# Mutating a nanobody against a bacterial histidine kinase-like protein

The target, from a bacterial signal transduction histidine kinase-like protein: METCPWVVNPHHAAARSRRPRILAADDDPDMRHILLAWLSPRHEIHVLADGEALLDAATEELPDLAIVDVHMPGADGWRVLSELRLRAGPRRMRVLILSGSVDDLEFLAHEDSGADGFLMKPVTRETLLRHVDSLLS

The starting nanobody (VHH): QVQLQESGGGLVQAGGSLRLSCAASGTIGNIFIMGWYRQAPGKERELVAGIFTFDITIYADSVKSRFTISRDNAKNTVYLQMNSLKPEDTAVYYCAAKRIGGDRRFYWGQGTQVTVSS

Folding the sequences together gives this model.
């Protein structure tokens, strides 16, 4: 009797049962509250006030997705993206950039930035969740 | 993967217009950015115009108000309308695209020559 190899697949079952881990950084407390409120129902999310805090958390354990505001005090979002990409190496990690300025988009078009996606502020719940789902899938 | 095919280049007199097209095919998925880049002889390739999700557009300063990028999602095609062309717009124009969540690299077309005579 042949067994169906995809009926019971511990690797796939474990991946589907685990909540994705998200690290987010934004210096705006209202934005941090929104990210936490919108993403916490389906994700393990940690929201941080600056890029250095995000990098410290990522060093402790890499997230499945990092959400990075481009303009933060301390380490700017572009430097944070570059550092995250370096620390992840070949491991799967996605980065979503939040931007409040069209000037930031030129960098995404010119540089091999390492970003997997972007959203322009202000964001909506629908667009945020749709992008997050796409990046984590 | 994604394949990009440019068309619409050619020879035009200064002050004239051209419309470039870039048709995308293959495993298109969600496109993060599509754009037009150009390279003149002896110069680095430079961004001309880009279009992101939700039709957010950017332009190089040298082409603002003269060039317009647009997209037809039904045809998976991006256009560059080039008006008031100048001899310094002469270059090979390349279409490029990057997908959301893919391998993070740009896919490039083969290029189309635009020549603006004085």
């Amino acid at each position: 009797m042949e067994t169906c190899p995809w009926v019971v697949n511990p690797h796939h079952a474990a991946a589907r049962s685990r909540r994705p881990r998200i690290l987010a950084a934004d210096d705006d407390p209202d934005m941090r509250h929104i990210l936490l409120a919108w993403l916490s129902p389906r994700h393990e999310i940690h929201v941080l006030a600056d890029g250095e805090a995000l990098l410290d958390a990522a060093t402790e354990e890499l997230p499945d997705l990092a959400i990075v505001d481009v303009h933060m005090p301390g380490a700017d979002g572009w430097r944070v993206l570059s550092e995250l990409r370096l620390r992840a190496g070949p491991r799967r990690m996605r980065v979503l950039i939040l931007s409040g300025s069209v000037d930031d988009l030129e960098f995404l078009a010119h540089e091999d930035s390492g970003a997997d996606g972007f959203l322009m502020k202000p964001v909506t719940r629908e667009t945020l969740l749709r992008h997050v789902d796409s990046l984590l899938s | 993967q994604v394949q990009l095919q440019e068309s619409g280049g050619g020879l035009v007199q200064a002050g004239g217009s051209l419309r470039l097209s870039c048709a995308a095919s293959g495993t298109i998925g969600n496109i993060f950015i599509m754009g037009w880049y150009r390279q003149a002889p002896g110069k680095e390739r430079e961004l001309v115009a880009g279009i992101f999700t939700f039709d957010i557009t950017i332009y190089a300063d040298s082409v603002k108000s003269r060039f317009t990028i647009s997209r037809d999602n039904a045809k998976n095609t991006v256009y560059l309308q080039m008006n008031s062309l100048k001899p310094e717009d002469t270059a090979v124009y390349y279409c490029a695209a990057k997908r959301i969540g893919g391998d993070r690299r740009f896919y490039w077309g083969q290029g189309t020559q635009v020549t603006v005579s004085s």

The site centred on a target strand carrying Gly117, Phe118 and Met120, and the preceding loop with Ala115 and Asp116. Around these lay a helix bearing Leu105, Glu106, Leu108 and Ala109, another bearing His131, Ser134 and Leu135, and a strand with Arg94. The nanobody met this surface with all three CDR loops and part of its framework.

Residues are numbered sequentially along each chain, without an antibody numbering scheme. Every mutation was in the binder, and each candidate was made from and compared with the template, the best design up to that point. All structures and outcomes here are predictions from modelling, with no experimental measurement behind them.

1. F32L, I33L and F54G together left computed binding about level. In CDR1, Leu32 kept target Gly117 and Phe118 but no longer reached Leu108, Ala115 or Asp116, while Leu33 lay against target Ala109 as isoleucine had. In CDR2, Gly54 gave up contact with target Thr127 and His131. A new hydrogen bond from binder Asn30 to target Ser134 may have offset these losses. The starting design remained the template.

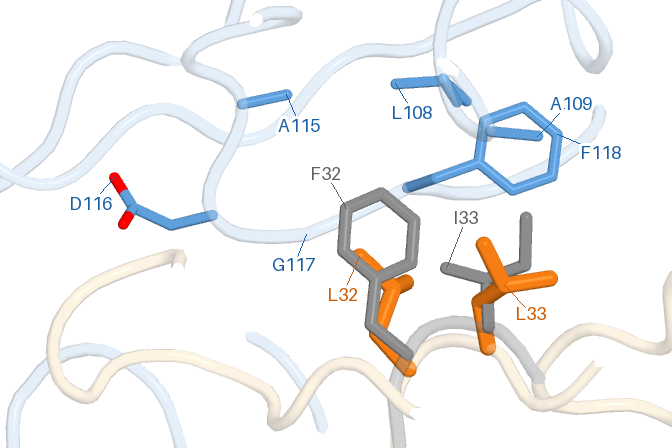
F32L and I33L near Leu108, Ala109 and Ala115 to Phe118, with old side chains in gray, new ones in orange and target residues in blue. Here and below, any dashes link polar atoms that lie close in one sampled model; the text goes by what most predictions agree on, which may be fewer bonds.

2. F32W made a better predicted binder. Tryptophan touched the same target residues as phenylalanine: Leu108, Ala115, Asp116, Gly117 and Phe118. Its larger ring probably covered this patch more fully, since alanine and glycine leave room for a flat side chain to lie close to the backbone. This candidate became the template.

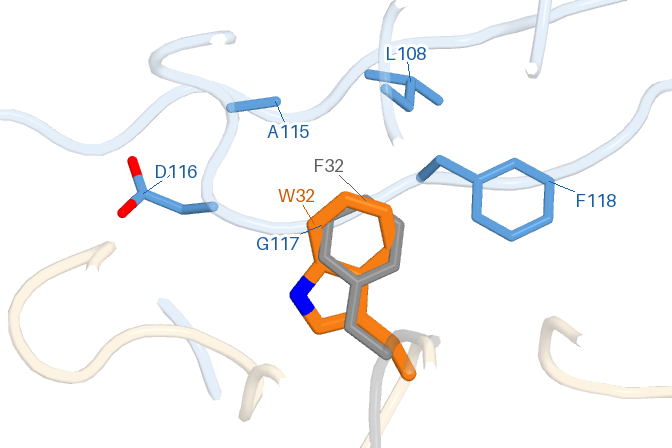
F32W with target Leu108 and Ala115 to Phe118.

3. With T53H, I58L and G102R, computed binding fell sharply. In the template, CDR2 residue Thr53 had touched target Trp6, Ile58 had rested on target Leu105 and Glu106, and the backbone of Gly102 in CDR3 had hydrogen-bonded to target Arg94. The candidate could not be placed reliably on the target. An arginine so near Arg94 may have been repelled, but any of the three mutations could have been responsible.

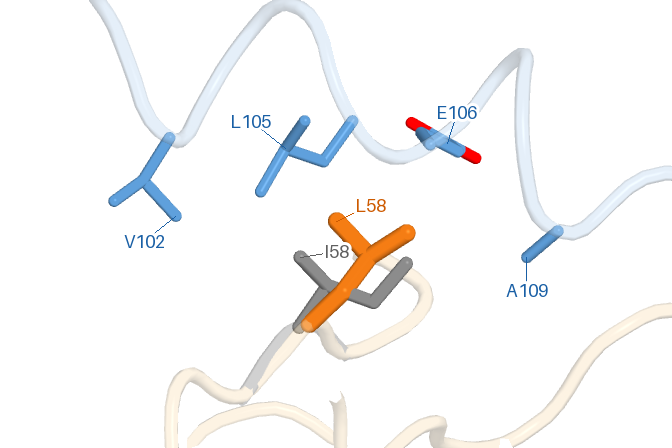
I58L, overlaid on the template's pose, with target Val102, Leu105, Glu106 and Ala109.

4. The combination of I28T, I56L and I100L was expected to help. Position 28 in CDR1 had no lasting target contact before or after. Leu56 kept target Met120 and exchanged Val102 for Phe118. In CDR3, Leu100 reached target His131 and Ser134 as well as Leu135. Leucine branches farther from the backbone than isoleucine and may have fitted these surfaces better, though no single mutation could be credited. Binder Arg104 lost target Gly114, and binder Phe106 lost target Ala109. All three mutations were carried forward.

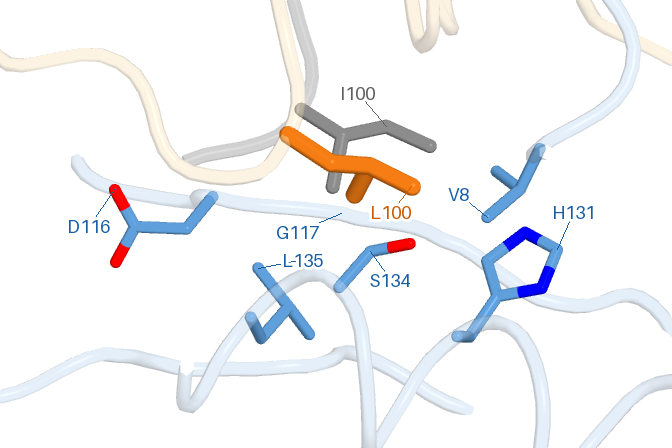
I100L with target residues including His131, Ser134 and Leu135.

5. F54L, L56Y and R99G produced a much poorer predicted binder. Leu54 only grazed target Leu119 and Thr127, Tyr56 kept Met120 but lost Phe118, and Gly99 gave up a faint contact with target Asp116. Elsewhere, binder Ile33, Lys98 and Leu100 lost their respective contacts with target Ala109, Ala115 and His131, which suggested a shift across the interface. Gains by binder Arg104, including a salt bridge to target Asp116, apparently did not compensate.

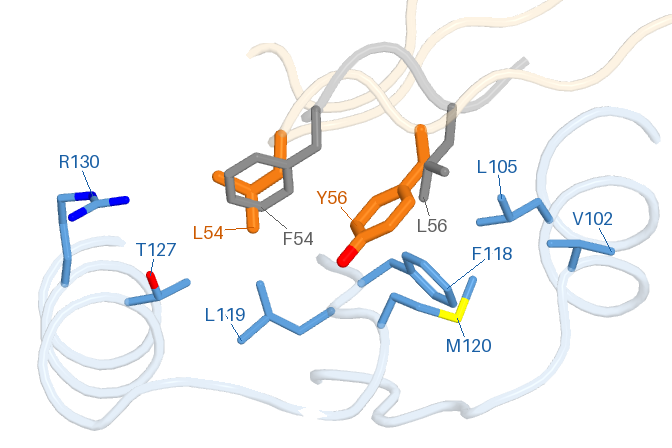
L56Y and F54L with target residues including Phe118, Leu119, Met120 and Thr127.

6. For I51L, T57N and D103G, the predicted effect was negative. In CDR2, position 51 stayed clear of the target and position 57 still only brushed target Leu105. In CDR3, Gly103 came into light contact with target Asp116. Binder Phe52 gained target Ala109, but the backbone hydrogen bond from binder Gly102 to target Arg94 disappeared. An extra glycine may have loosened the loop that presented this bond.

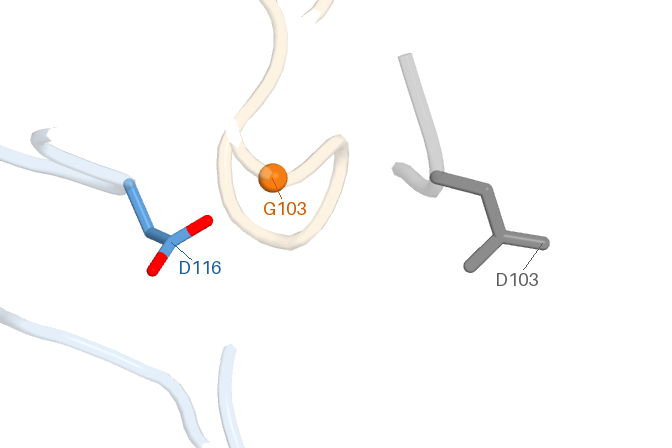
D103G beside target Asp116, with the old binder overlaid on the new pose.

7. I31Y alone was expected to hurt binding severely. Ile31 in CDR1 had made no persistent target contact, yet the candidate had no dependable binding pose. The contacts did not explain this, although a bulky ring next to binder Trp32 might have disturbed the loop.

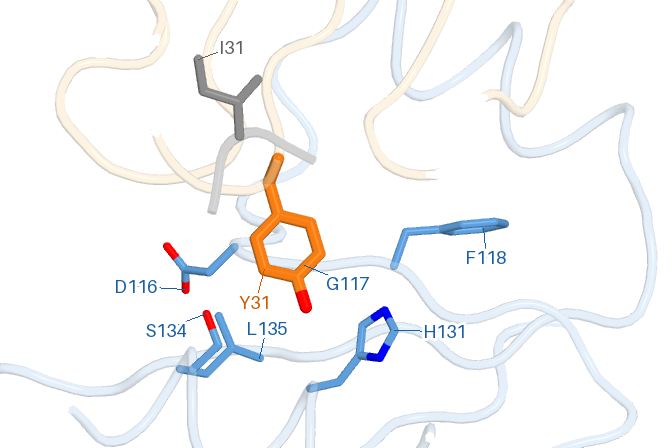
I31Y with target Asp116 to Phe118, His131, Ser134 and Leu135.

8. Combining G29W, F52M and F106L sent computed binding far down. Gly29 had stayed off the target, Phe52 had lain against target Leu105 and Leu108, and Phe106 in CDR3 had touched target Glu111. No credible complex emerged. Flexible methionine may have replaced a rigid ring poorly against the two leucines, or tryptophan may have distorted CDR1; the effects could not be separated.

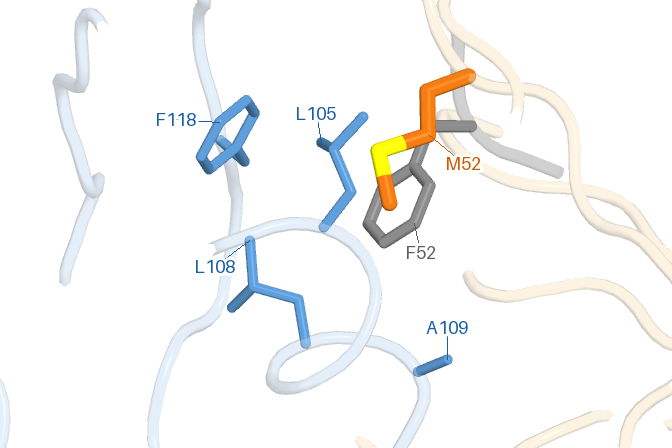
F52M with target Leu105, Leu108, Ala109 and Phe118.

9. The candidate with F54L, T57P and G101S was expected to be a far weaker binder. Its placement was uncertain, whereas the template had set Phe54 on target Thr127, Thr57 lightly on Leu105, and the Gly101 backbone within hydrogen-bonding reach of Arg94. Adding proline and removing glycine both restrict the backbone, so either CDR2 or CDR3 may have lost its shape.

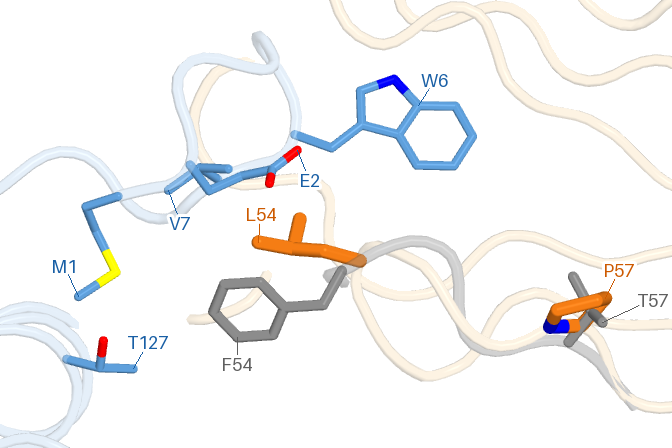
F54L and T57P, overlaid on the template's pose, with target residues including Trp6, Val7 and Thr127.

10. I51P, T53R and G102T had a strongly negative predicted effect. Neither Ile51 nor Thr53 had been in regular contact with the target, while the Gly102 backbone had bonded to target Arg94. No trustworthy pose was found. Proline could have disrupted the strand leading into CDR2, and branched threonine could have strained the CDR3 turn.

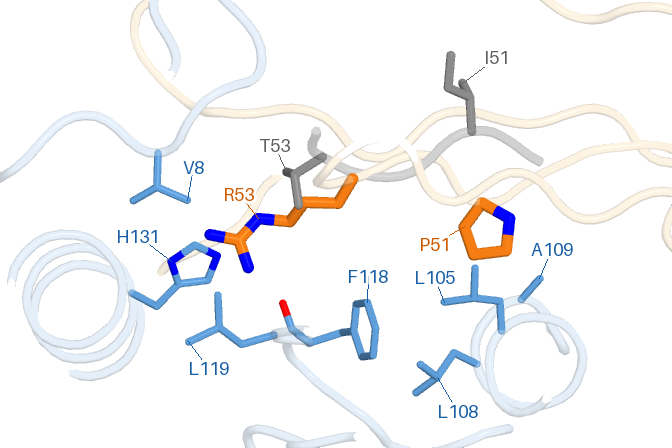
T53R and I51P, overlaid on the template's pose, with target residues including Leu105, Leu108, Phe118 and Leu119.

11. After W32S, computed binding dropped steeply. In this template, Trp32 had covered target Leu108 and Ala115 to Phe118 and also hydrogen-bonded to the Asp116 backbone. Serine gave no well-defined complex. Since phenylalanine and, alongside other mutations, leucine had been workable here, the likely problem was the loss of hydrophobic bulk.

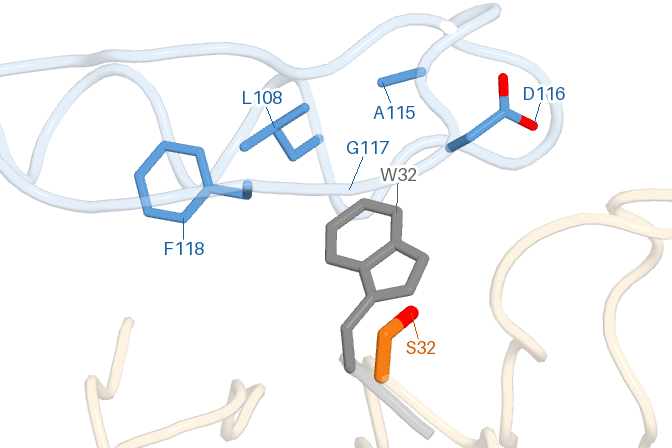
W32S with target Leu108 and Ala115 to Phe118.

12. G101R yielded a much poorer predicted binder. Gly101 had hydrogen-bonded through its backbone to target Arg94, and the candidate could not be positioned with confidence. Arginine added both bulk and a positive charge near Arg94. Together with candidate 9, this suggested that the loop favored glycine here, although that candidate had carried other mutations.

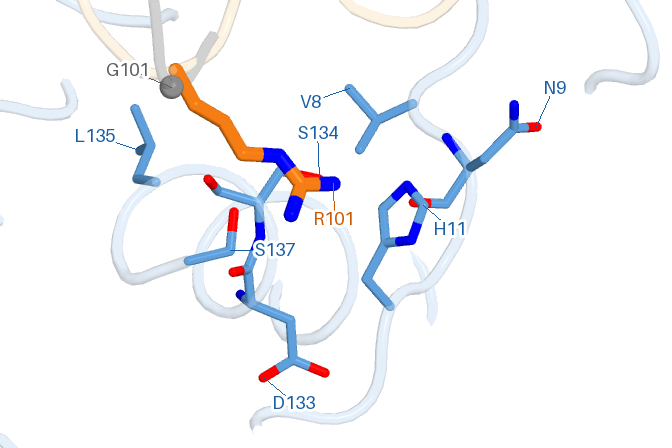
G101R, overlaid on the template's pose, with target residues including Asp133, Ser134, Leu135 and Ser137.

13. I58D was expected to hurt a great deal. Ile58 had leaned on target Leu105 and Glu106, and no reliable pose remained with aspartate. A carboxylate would probably have been repelled by the glutamate and poorly solvated against the leucine.

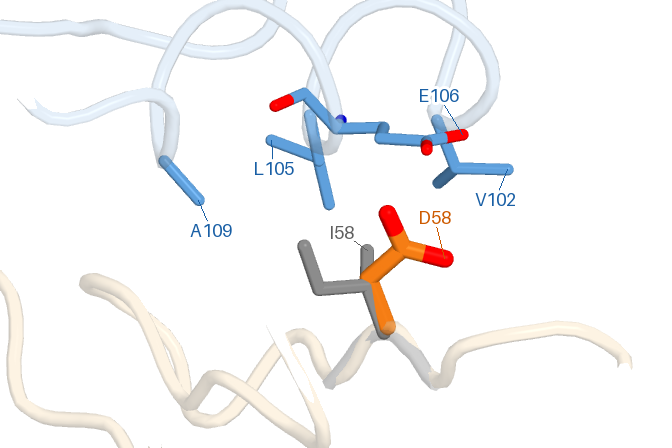
I58D, overlaid on the template's pose, with target Val102, Leu105, Glu106 and Ala109.

14. The predicted effect of F106N was strongly negative. Asparagine still touched target Glu111, as phenylalanine had, but binder Lys98 moved its hydrogen bond from the backbone of target Ala115 to that of Glu111. The ring may therefore have helped hold neighbouring CDR3 side chains in place.

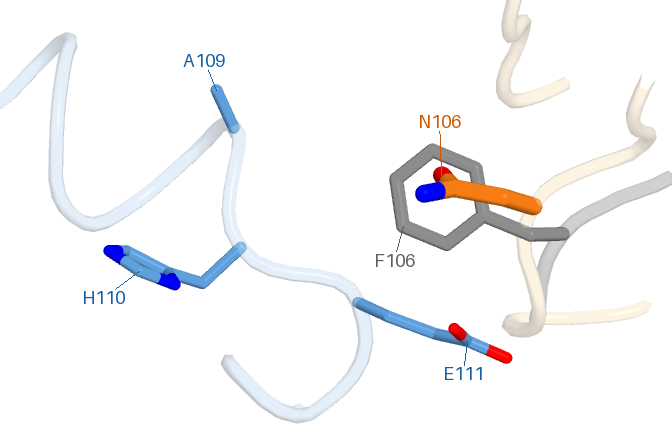
F106N with target Ala109, His110 and Glu111.

15. With I58T, computed binding went up. Threonine kept contact with target Leu105 and Glu106 and added a hydrogen bond to the Glu106 backbone. It shares isoleucine's branching at the beta carbon and supplies an uncharged hydroxyl, which probably explained the fit. Binder Leu47 gained contact with target Glu106, and binder Phe52 with Ala109. Framework Asp61 also came near Glu106, a like-charge pairing that did not cancel the benefit. This candidate became the template.

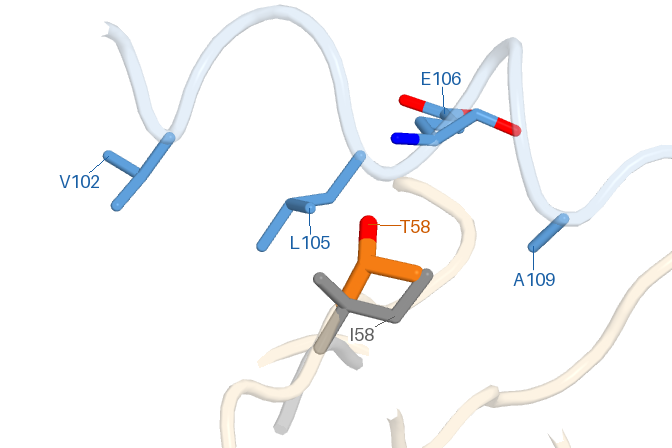
I58T with target Val102, Leu105, Glu106 and Ala109.

16. K98L was expected to give a far weaker binder. Lys98 in CDR3 had hydrogen-bonded to the backbone of target Ala115 and formed a salt bridge with Asp116. Leucine can do neither, which plausibly explained why no convincing complex was modelled.

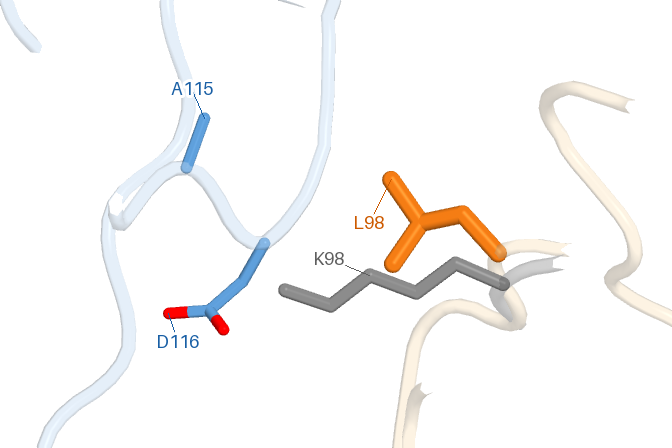
K98L, overlaid on the template's pose, with target Ala115 and Asp116.

17. L56F, Y59G and R99G together lowered computed binding greatly. Leu56 had sat on target Phe118 and Met120, while Tyr59 and Arg99 had only skimmed target Glu106 and Asp116, respectively. The candidate's pose was unresolved. Like candidate 5, it combined a ring at position 56 with glycine at 99, so crowding at one or flexibility at the other remained possible causes.

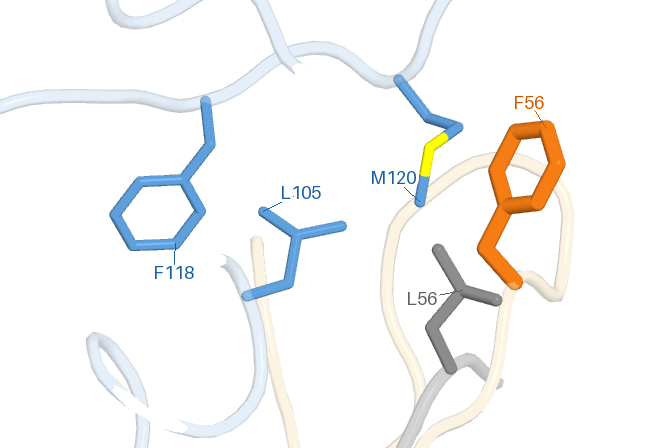
L56F with target Leu105, Phe118 and Met120.

18. T58L made a far poorer predicted binder. Leucine still touched target Leu105 and Glu106 but lost the hydrogen bond to the Glu106 backbone. Binder Leu47 and Asp61 moved away from Glu106, and binder Arg104 lost target Arg94, although Trp32 regained target Leu108. Isoleucine had been workable without that hydrogen bond, so leucine's different branching probably mattered too.

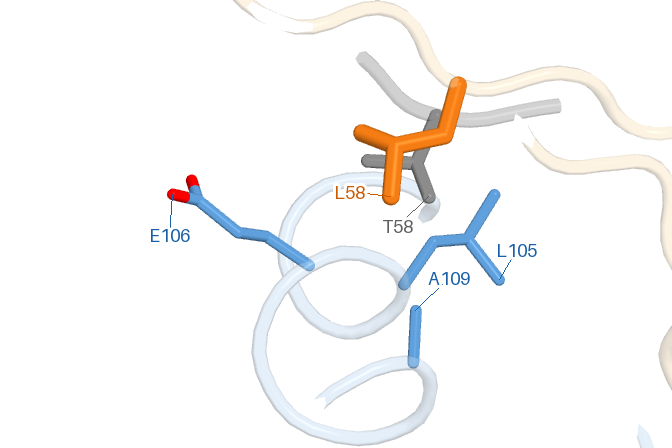
T58L with target Leu105, Glu106 and Ala109.

Candidate 15 was the best design overall. It carried I28T, F32W, I56L, I58T and I100L, had a confidently modelled interface, and was expected to be a much stronger binder than the start.

Its sequence: QVQLQESGGGLVQAGGSLRLSCAASGTTGNIWIMGWYRQAPGKERELVAGIFTFDLTTYADSVKSRFTISRDNAKNTVYLQMNSLKPEDTAVYYCAAKRLGGDRRFYWGQGTQVTVSS

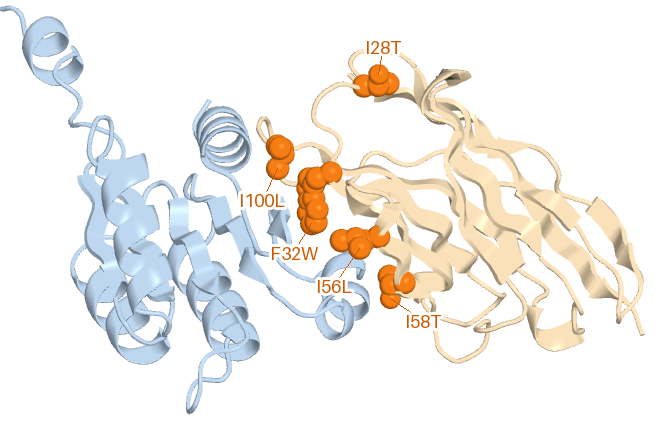
The final complex, with the target in pale blue, the binder in pale orange and side chains that differ from the start as orange spheres.

For this target, the predictions favored a large aromatic side chain at binder position 32, with tryptophan covering target Ala115 to Phe118. At position 58 they favored threonine, which was small, beta-branched and able to hydrogen-bond to the target Glu106 backbone. In CDR3 they favored lysine at 98 for target Ala115 and Asp116, glycine at 101 near target Arg94, and phenylalanine at 106 beside target Glu111.

Leucines at 56, against target Phe118 and Met120, and at 100, against target His131, Ser134 and Leu135, were also favored, though only as part of a group. Binder Phe52 on the target's Leu105 helix, Gly102 at target Arg94, Arg104 at Asp116, and framework Tyr37, Arg45 and Leu47 around target Ala109 to Glu111 supported the final interface, but none was varied alone.

The predictions disfavored tyrosine at 31, serine at 32, aspartate or leucine at 58, leucine at 98, arginine at 101 and asparagine at 106. Combinations that introduced proline into CDR2 or replaced Gly102 also fared badly in the models, without revealing which mutation was responsible.